# Redesigning a minibinder against the phage T3 gene 4.5 protein

The target was the gene 4.5 protein of Enterobacteria phage T3: MSKSIKHANTIRLPDTADQFARRVHINVRGEKVTMVYRWKDHKSPKAHTQRMTLDDKQVGRLMGALTMAADNVVGDNRERLVEFGAGMQEIIEK

The starting binder had this sequence: NILQSIKFSIAMARFGVYAIIAGLEKKAKTASEKEKKEYKKEIDTLDDIAEDLNKVRKELKKMQ

Co-folded model of the target and the binder:
Amino acid sequence: MSKSIKHANTIRLPDTADQFARRVHINVRGEKVTMVYRWKDHKSPKAHTQRMTLDDKQVGRLMGALTMAADNVVGDNRERLVEFGAGMQEIIEK
Amino acid sequence: NILQSIKFSIAMARFGVYAIIAGLEKKAKTASEKEKKEYKKEIDTLDDIAEDLNKVRKELKKMQ
């Protein structure tokens, strides 16, 4: 069975003091979701890569955890709710 | 647990409504004044729907 790669989503993150060009890729690779965090530091031209491959139950846990955490943090604040919604819309429209 | 499943579903629905609102607000920025009025009507309706979902969300939190 050959792996199939489906359209990926990339979430770019602002620099921190120690990490630059930070991004998270959400890929569909074969039959599983893969999360890839990449960044550069000051000392090496090579990007660092950390990869997690998630099965269906793990993806469900992550989605549930993120949703309920966001619900708790954002609450009733309309400005934060719209900002959250804008992030969702950017992914959905692709 | 049924209660937690319902809480998740309501949170996702509410967030989905705000995704639609954000899209409409983005479109309204470059729209004609006539179109802006129509987008505002849609946004007002969606704001009402989001508040109804928020009322349900608050009731579910009381059921702890």

All structures and outcomes were computed rather than measured, with each change judged by comparing predicted interfaces.

## Round 1: p.Gly23Phe and p.Lys61Asn

Introducing p.Gly23Phe and p.Lys61Asn into the binder left predicted affinity about the same. On helix 1, Gly23 had only grazed target Gln89, whereas the phenylalanine lay against Gln89 and Glu93. On helix 2, Asn61 gave up a marginal contact with target Asp71. Binder Arg14, Asn54 and Arg57 lost their polar links to target Asp76, perhaps offsetting the new packing. The starting design remained the current lead.

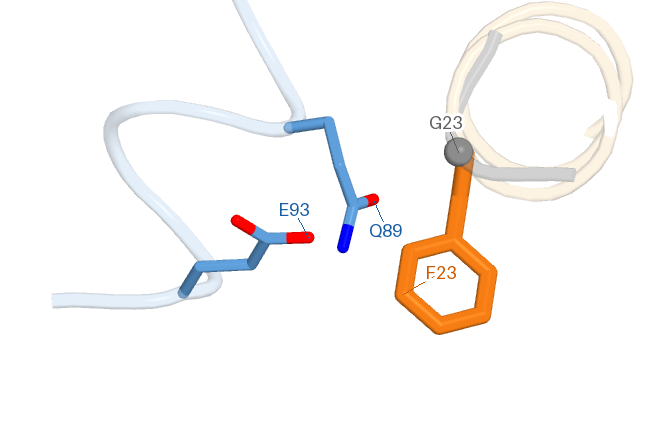
The p.Gly23Phe change, with the old residue in gray, the new side chain in orange and target Gln89 and Glu93 in blue. Throughout, dashed lines are the polar contacts of just the one model drawn; only those that persist from model to model count as bonds in the text.

## Round 2: p.Arg57Lys and p.Lys58Arg

The swap of p.Arg57Lys and p.Lys58Arg underperformed in silico and was dropped. On helix 2, Arg57 had formed salt bridges with target Asp71 and Asp76 and hydrogen-bonded to the Asp71 backbone, while Lys58 paired with Asp76. The variant could not be placed reliably. Since charge was conserved, side-chain geometry probably mattered here.

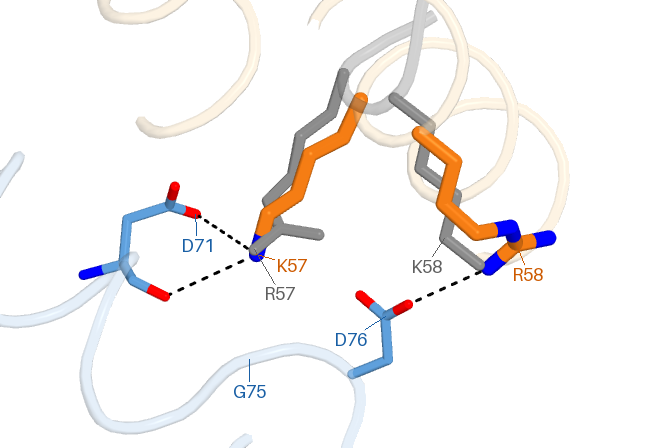
Binder p.Arg57Lys and p.Lys58Arg beside target Asp71, Gly75 and Asp76.

## Round 3: p.Ala19Thr and p.Arg57Tyr

Predicted binding was weaker with p.Ala19Thr and p.Arg57Tyr, and neither was kept. Ala19, on helix 1, had rested on target Gly85, where a branched threonine might fit poorly, and tyrosine could not reproduce arginine's salt bridges. Without a trustworthy model of the complex, both explanations remained conjecture.

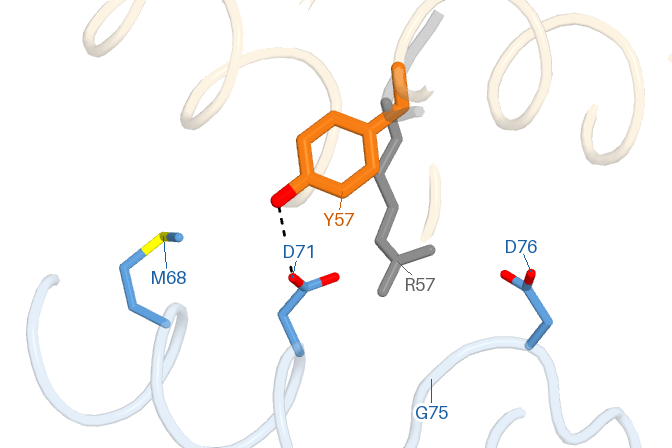
Binder p.Arg57Tyr with target Met68, Asp71, Gly75 and Asp76.

## Round 4: p.Phe8Leu and p.Ala19Ser

The design carrying p.Phe8Leu and p.Ala19Ser roughly matched the current lead in silico and was not adopted. Leu8, on helix 1, covered target Gly64, Thr67 and Met68 as phenylalanine had, suggesting that this patch did not require an aromatic ring. Ser19 stayed against target Gly85, and the backbone of binder Gly23 gained a hydrogen bond to target Gln89.

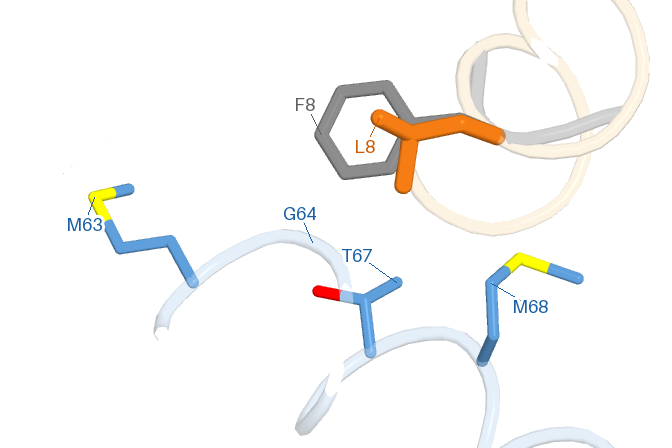
Binder p.Phe8Leu with target Met63, Gly64, Thr67 and Met68.

## Round 5: p.Lys7Val and p.Arg14Asn

With p.Lys7Val and p.Arg14Asn on helix 1, predicted affinity decreased, so both were discarded. Lys7 had merely brushed target Met68, but Arg14 had bridged target Asp71 and Asp76, bonded to the Gly75 backbone and leaned on Leu81. Short, neutral asparagine seemed the likelier cause, although no dependable binding mode emerged.

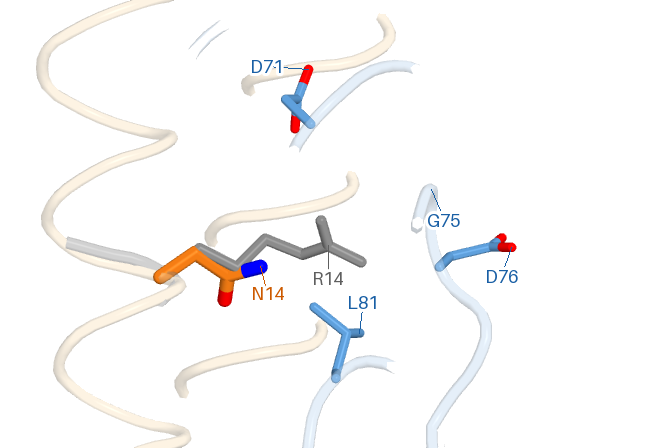
Binder p.Arg14Asn near target Asp71, Gly75, Asp76 and Leu81.

## Round 6: p.Ala11Asp and p.Ala19Ser

The combination of p.Ala11Asp and p.Ala19Ser underperformed in silico and was set aside. Its placement was uncertain, but Ala11 on helix 1 had sat directly against target Asp71. Because Ser19 had been tolerated in round 4, repulsion between the two carboxylates was the more plausible explanation.

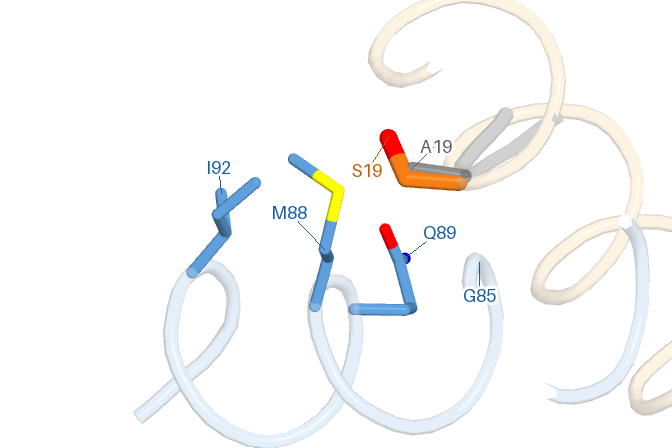
Binder p.Ala19Ser facing target Gly85, Met88, Gln89 and Ile92.

## Round 7: p.Ala19Ser and p.Glu25Met

Predicted binding was stronger with p.Ala19Ser and p.Glu25Met, and this design became the current lead. Ser19 kept its contact with target Gly85 and also reached Met88. Further along helix 1, position 25 traded a salt bridge with target Arg78 for hydrophobic contact with Val82. Exposed ion pairs often contribute little in water, so covering the valine may have been worth more, though neither change was tested alone.

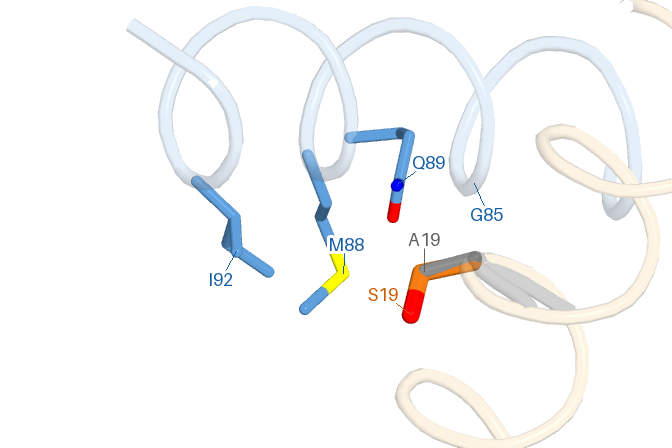
Target Gly85, Met88, Gln89 and Ile92 around binder p.Ala19Ser.

## Round 8: p.Met25Glu and p.Glu38Ser

The reversion p.Met25Glu, together with p.Glu38Ser, decreased predicted affinity, so the current lead stood. Glu25 regained target Arg78 but left Val82, and binder Ser19 picked up target Gln89. Position 38 on helix 2 had no lasting target contact in either form, which pointed to the methionine's packing as the relevant loss.

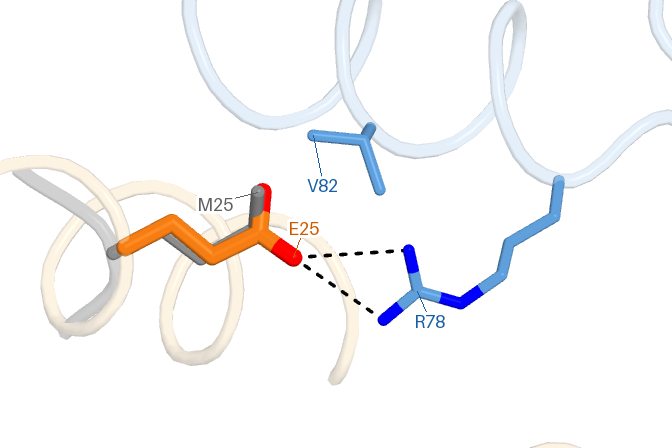
Binder p.Met25Glu beside target Arg78 and Val82.

## Round 9: p.Ile21Tyr and p.Arg57His

Pairing p.Ile21Tyr with p.Arg57His made predicted binding far weaker, and the pair was rejected. Ile21 on helix 1 had skimmed target Arg78 and Val82, where tyrosine might crowd the interface. Histidine, shorter than arginine and mostly neutral, would be a poor partner for target Asp71 and Asp76. The modelled complex was too uncertain to separate these possibilities.

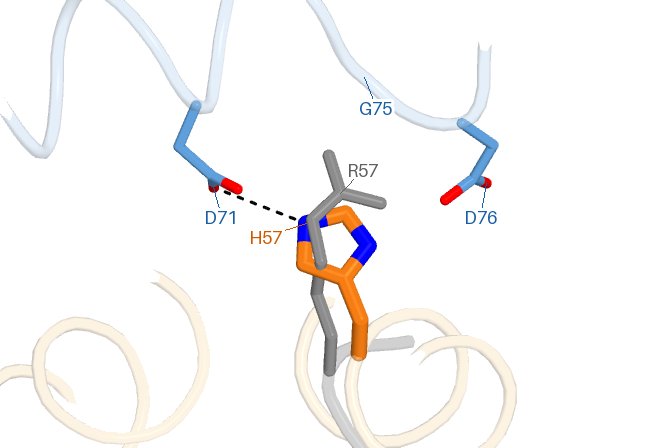
Binder p.Arg57His near target Asp71, Gly75 and Asp76.

## Round 10: p.Ala11Lys and p.Ser19Trp

Predicted affinity decreased sharply with p.Ala11Lys and p.Ser19Trp, and neither was retained. The small originals had fitted closely, Ala11 against target Asp71 and Ser19 against target Gly85 and Met88. No convincing arrangement was found for the variant. Added bulk probably held the helices apart, despite lysine's complementary charge.

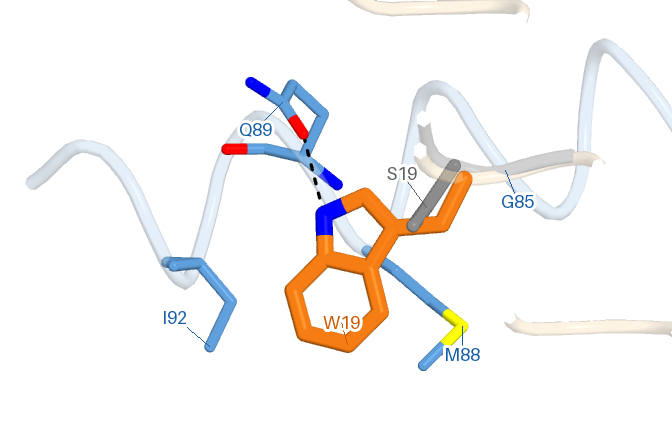
Binder p.Ser19Trp with target Gly85, Met88, Gln89 and Ile92.

## Round 11: p.Phe15Ser and p.Asp47Trp

The variant with p.Phe15Ser and p.Asp47Trp underperformed by a wide margin in silico and was abandoned. Phe15, midway along helix 1, had nestled among target Thr67, Ala70, Asp71, Leu81 and Phe84, while Asp47 on helix 2 paired with target Arg78. The changes presumably removed both a hydrophobic anchor and a salt bridge, though the new contacts could not be modelled reliably.

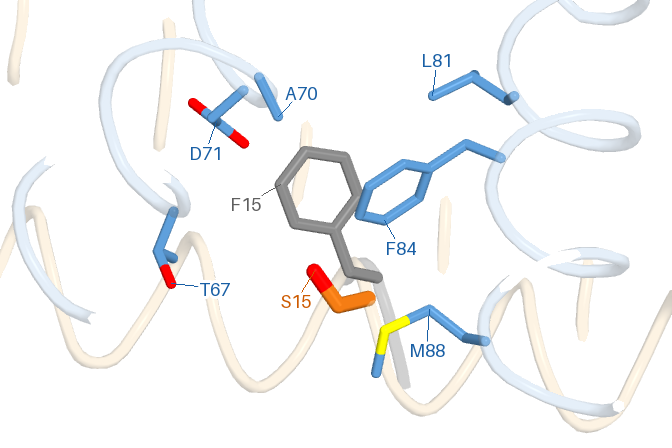
Binder p.Phe15Ser among target Thr67, Ala70, Asp71, Leu81, Phe84 and Met88.

## Round 12: p.Asn54Lys and p.Arg57Ala

After p.Asn54Lys and p.Arg57Ala, predicted binding was essentially unchanged, and the current lead stayed. Ala57 lost the arginine's contacts, and binder Arg14 let go of target Asp71, Gly75 and Leu81. Meanwhile Lys54, a turn away on helix 2, replaced a hydrogen bond to target Asp76 with a salt bridge. That charge may have compensated; in this setting, at least, Arg57 was dispensable.

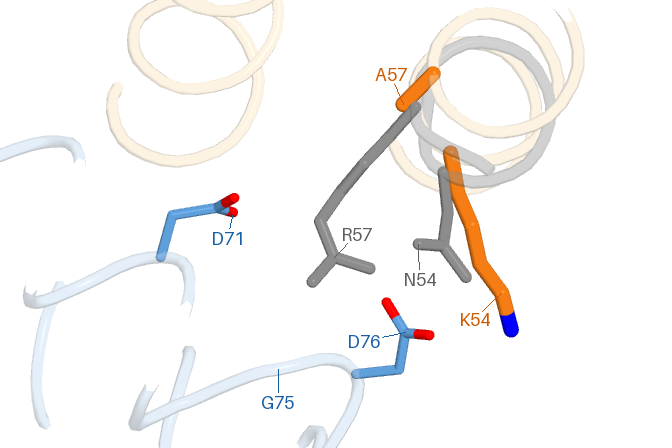
Binder p.Arg57Ala and p.Asn54Lys opposite target Asp71, Gly75 and Asp76.

## Round 13: p.Met12Leu and p.Lys58Arg

The design with p.Met12Leu and p.Lys58Arg outperformed the current lead in silico and replaced it. Leu12 on helix 1 still touched target Thr67, and Arg58 kept the salt bridge with target Asp76. Binder Arg57 gained contact with target Gly75, while the Asn54 hydrogen bond and some packing by binder Phe8 and Arg14 disappeared. These contacts did not readily explain the gain, though leucine's lower flexibility or arginine's broader charged group might have helped.

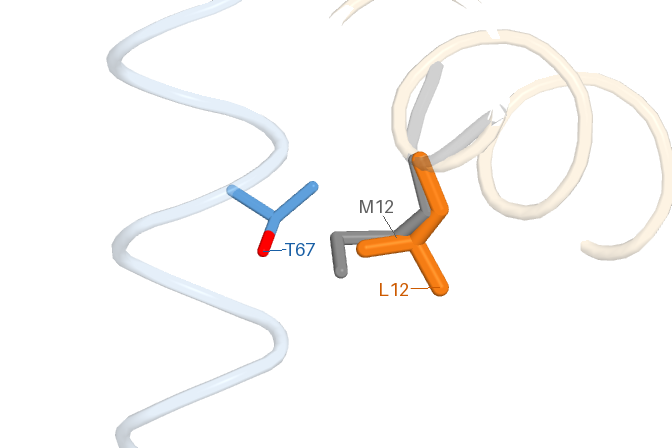
Binder p.Met12Leu next to target Thr67.

## Round 14: p.Met25Phe and p.Asn54Thr

Predicted affinity held about steady with p.Met25Phe and p.Asn54Thr, which were not carried forward. Phe25 covered target Val82 as methionine had, consistent with a site that accepts different hydrophobic groups. Thr54 settled against target Asp76, which asparagine had by now only grazed. Binder Phe8 and Arg14 recovered their packing, while Arg57 lost some against target Asp71.

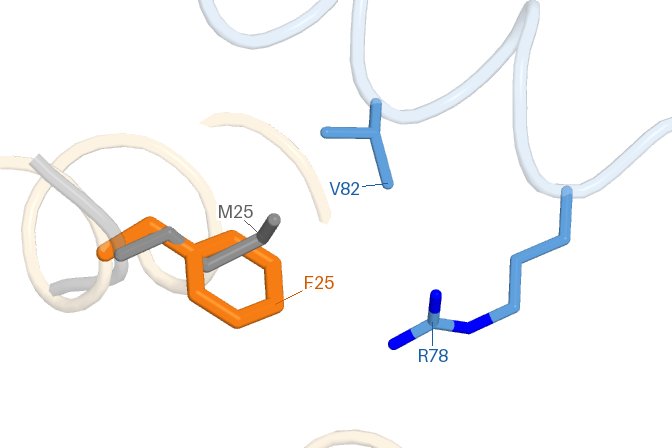
Binder p.Met25Phe with target Arg78 and Val82.

## Round 15: p.Ile20Lys and p.Glu33Gly

Together, p.Ile20Lys and p.Glu33Gly weakened predicted binding and were dropped. Ile20 on helix 1 had lightly touched target Gln89; neither Lys20 nor either residue at 33 engaged the target consistently. Binder Ser19 exchanged its packing on target Gly85 and Met88 for a bond to the Gln89 backbone, and binder Arg14 lost its bridge to target Asp76. The effect looked indirect, perhaps involving glycine loosening helix 2.

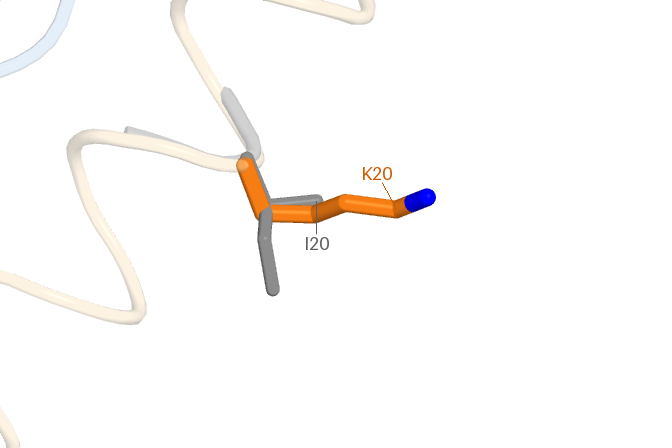
Binder p.Ile20Lys, with no target residue near enough to show.

## Round 16: p.Ser19Ala and p.Asp47Glu

Predicted affinity decreased with p.Ser19Ala and p.Asp47Glu, leaving the current lead in place. Alanine only skimmed target Gly85 and Met88, where serine had sat snugly. Glu47 preserved the salt bridge with target Arg78, but binder Arg14 and Arg57 lost theirs with target Asp76. Either looser packing or the longer acid could have shifted the binder.

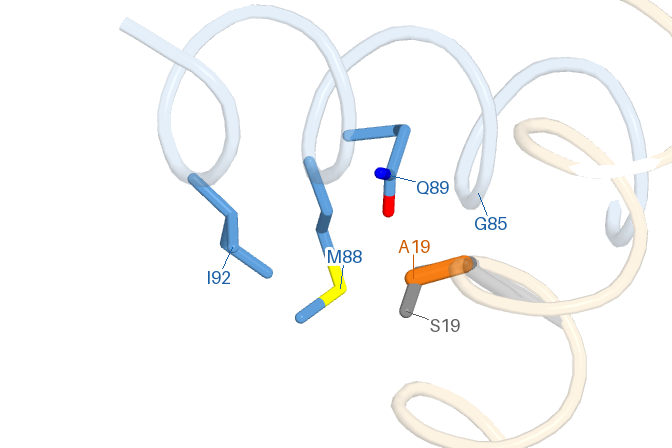
Binder p.Ser19Ala near target Gly85, Met88, Gln89 and Ile92.

## Round 17: p.Phe15Tyr and p.Arg57Asn

With p.Phe15Tyr and p.Arg57Asn, predicted binding was much weaker, and both were rejected. Tyrosine would push a hydroxyl into the largely nonpolar site that Phe15 had filled beside target Leu81, Phe84 and Met88. Asparagine would remove a charge facing target Asp71 and Asp76, with no Lys54 to compensate. Neither idea could be checked, as the binder's position was unresolved.

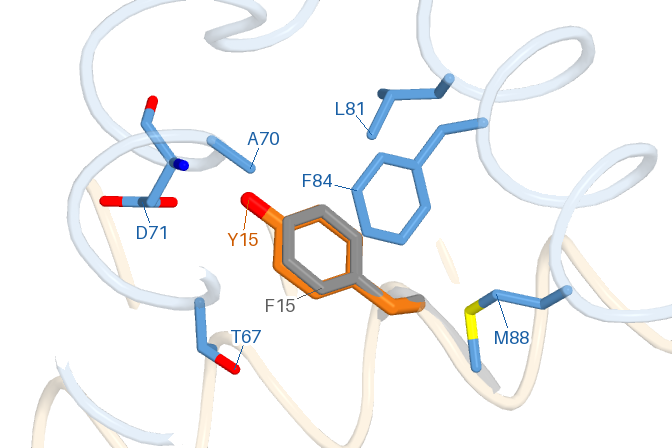
Binder p.Phe15Tyr among target Thr67, Ala70, Asp71, Leu81, Phe84 and Met88.

## Round 18: p.Arg14Val and p.Met25Tyr

The pair p.Arg14Val and p.Met25Tyr underperformed in silico and was not kept. Val14 touched target Leu81 but surrendered the salt bridges to Asp71 and Asp76 and the bond to Gly75. Tyr25 stayed on target Val82 and added a hydrogen bond to Arg78. Other contacts also rearranged, but losing the arginine's network probably outweighed any gains.

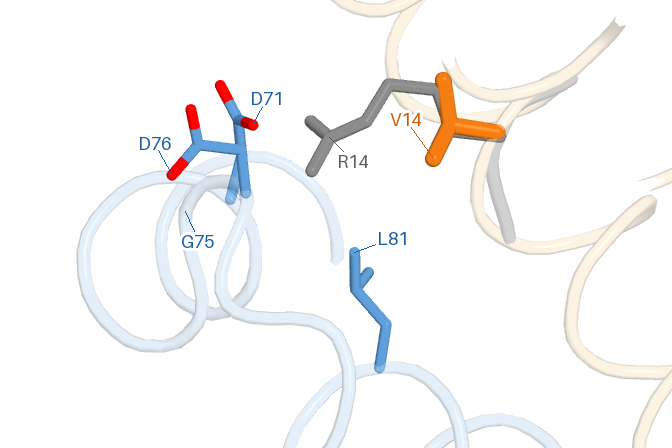
Binder p.Arg14Val beside target Asp71, Gly75, Asp76 and Leu81.

## Round 19: p.Ser32Gly and p.Lys36Arg

Predicted affinity increased slightly with p.Ser32Gly and p.Lys36Arg, and both entered the current lead. Neither position 32 in the loop nor position 36 on helix 2 had a persistent target contact before or after, so the interface offered no explanation. Glycine might have eased the turn between the helices.

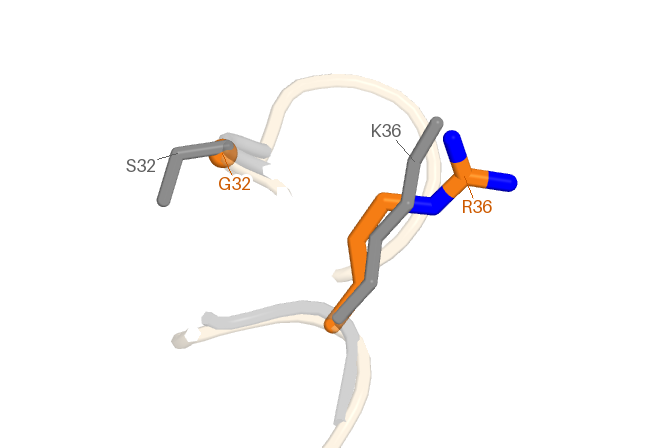
Binder p.Ser32Gly and p.Lys36Arg, with no target residue close enough to appear.

## The final design

The best design overall came from round 19: NILQSIKFSIALARFGVYSIIAGLMKKAKTAGEKERKEYKKEIDTLDDIAEDLNKVRRELKKMQ

It carried p.Met12Leu, p.Ala19Ser, p.Glu25Met, p.Ser32Gly, p.Lys36Arg and p.Lys58Arg. It far outperformed the starting design in silico, and its interface was predicted with moderate confidence.

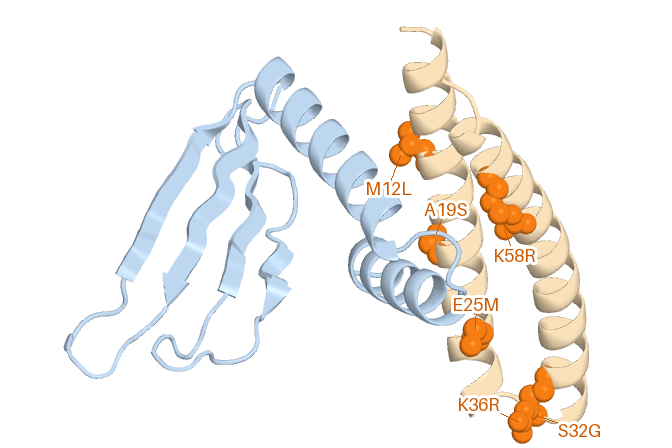
The final complex, with the target in pale blue, the binder in pale orange and side chains that differ from the start as orange spheres.

## What this target wants from a binder

The predictions favored a largely hydrophobic face on binder helix 1, centred on Phe15 in the site formed by target Thr67, Ala70, Leu81 and Phe84. Designs with serine or tyrosine there fared far worse, although each carried a second change. Around it, the favored designs had Phe8 and Leu12 near target Thr67, Tyr18 over target Leu81 and Val82, and a hydrophobic residue at 25 against the same valine. Leucine at 8 and phenylalanine at 25 appeared acceptable.

Where the helices came closest, the models favored small side chains: Ala11 against target Asp71, and Ser19 against target Gly85 and Met88. Binder Ala22 sat similarly on target Gly85 and Ala86 but, like Tyr18, was never varied.

The predictions also favored complementary charges, with binder Arg14, Arg57 and Arg58 facing target Asp71 and Asp76, and binder Asp47 facing target Arg78. Both designs lacking Arg14 lost ground, and replacing Arg57 was tolerated only alongside Lys54.

Because changes always came in pairs, the things to avoid remained inferences: a hydroxyl-bearing residue at binder position 15, charge or bulk at 11, bulk at 19, glutamate at 25, and any uncompensated loss of positive charge opposite the target's aspartates.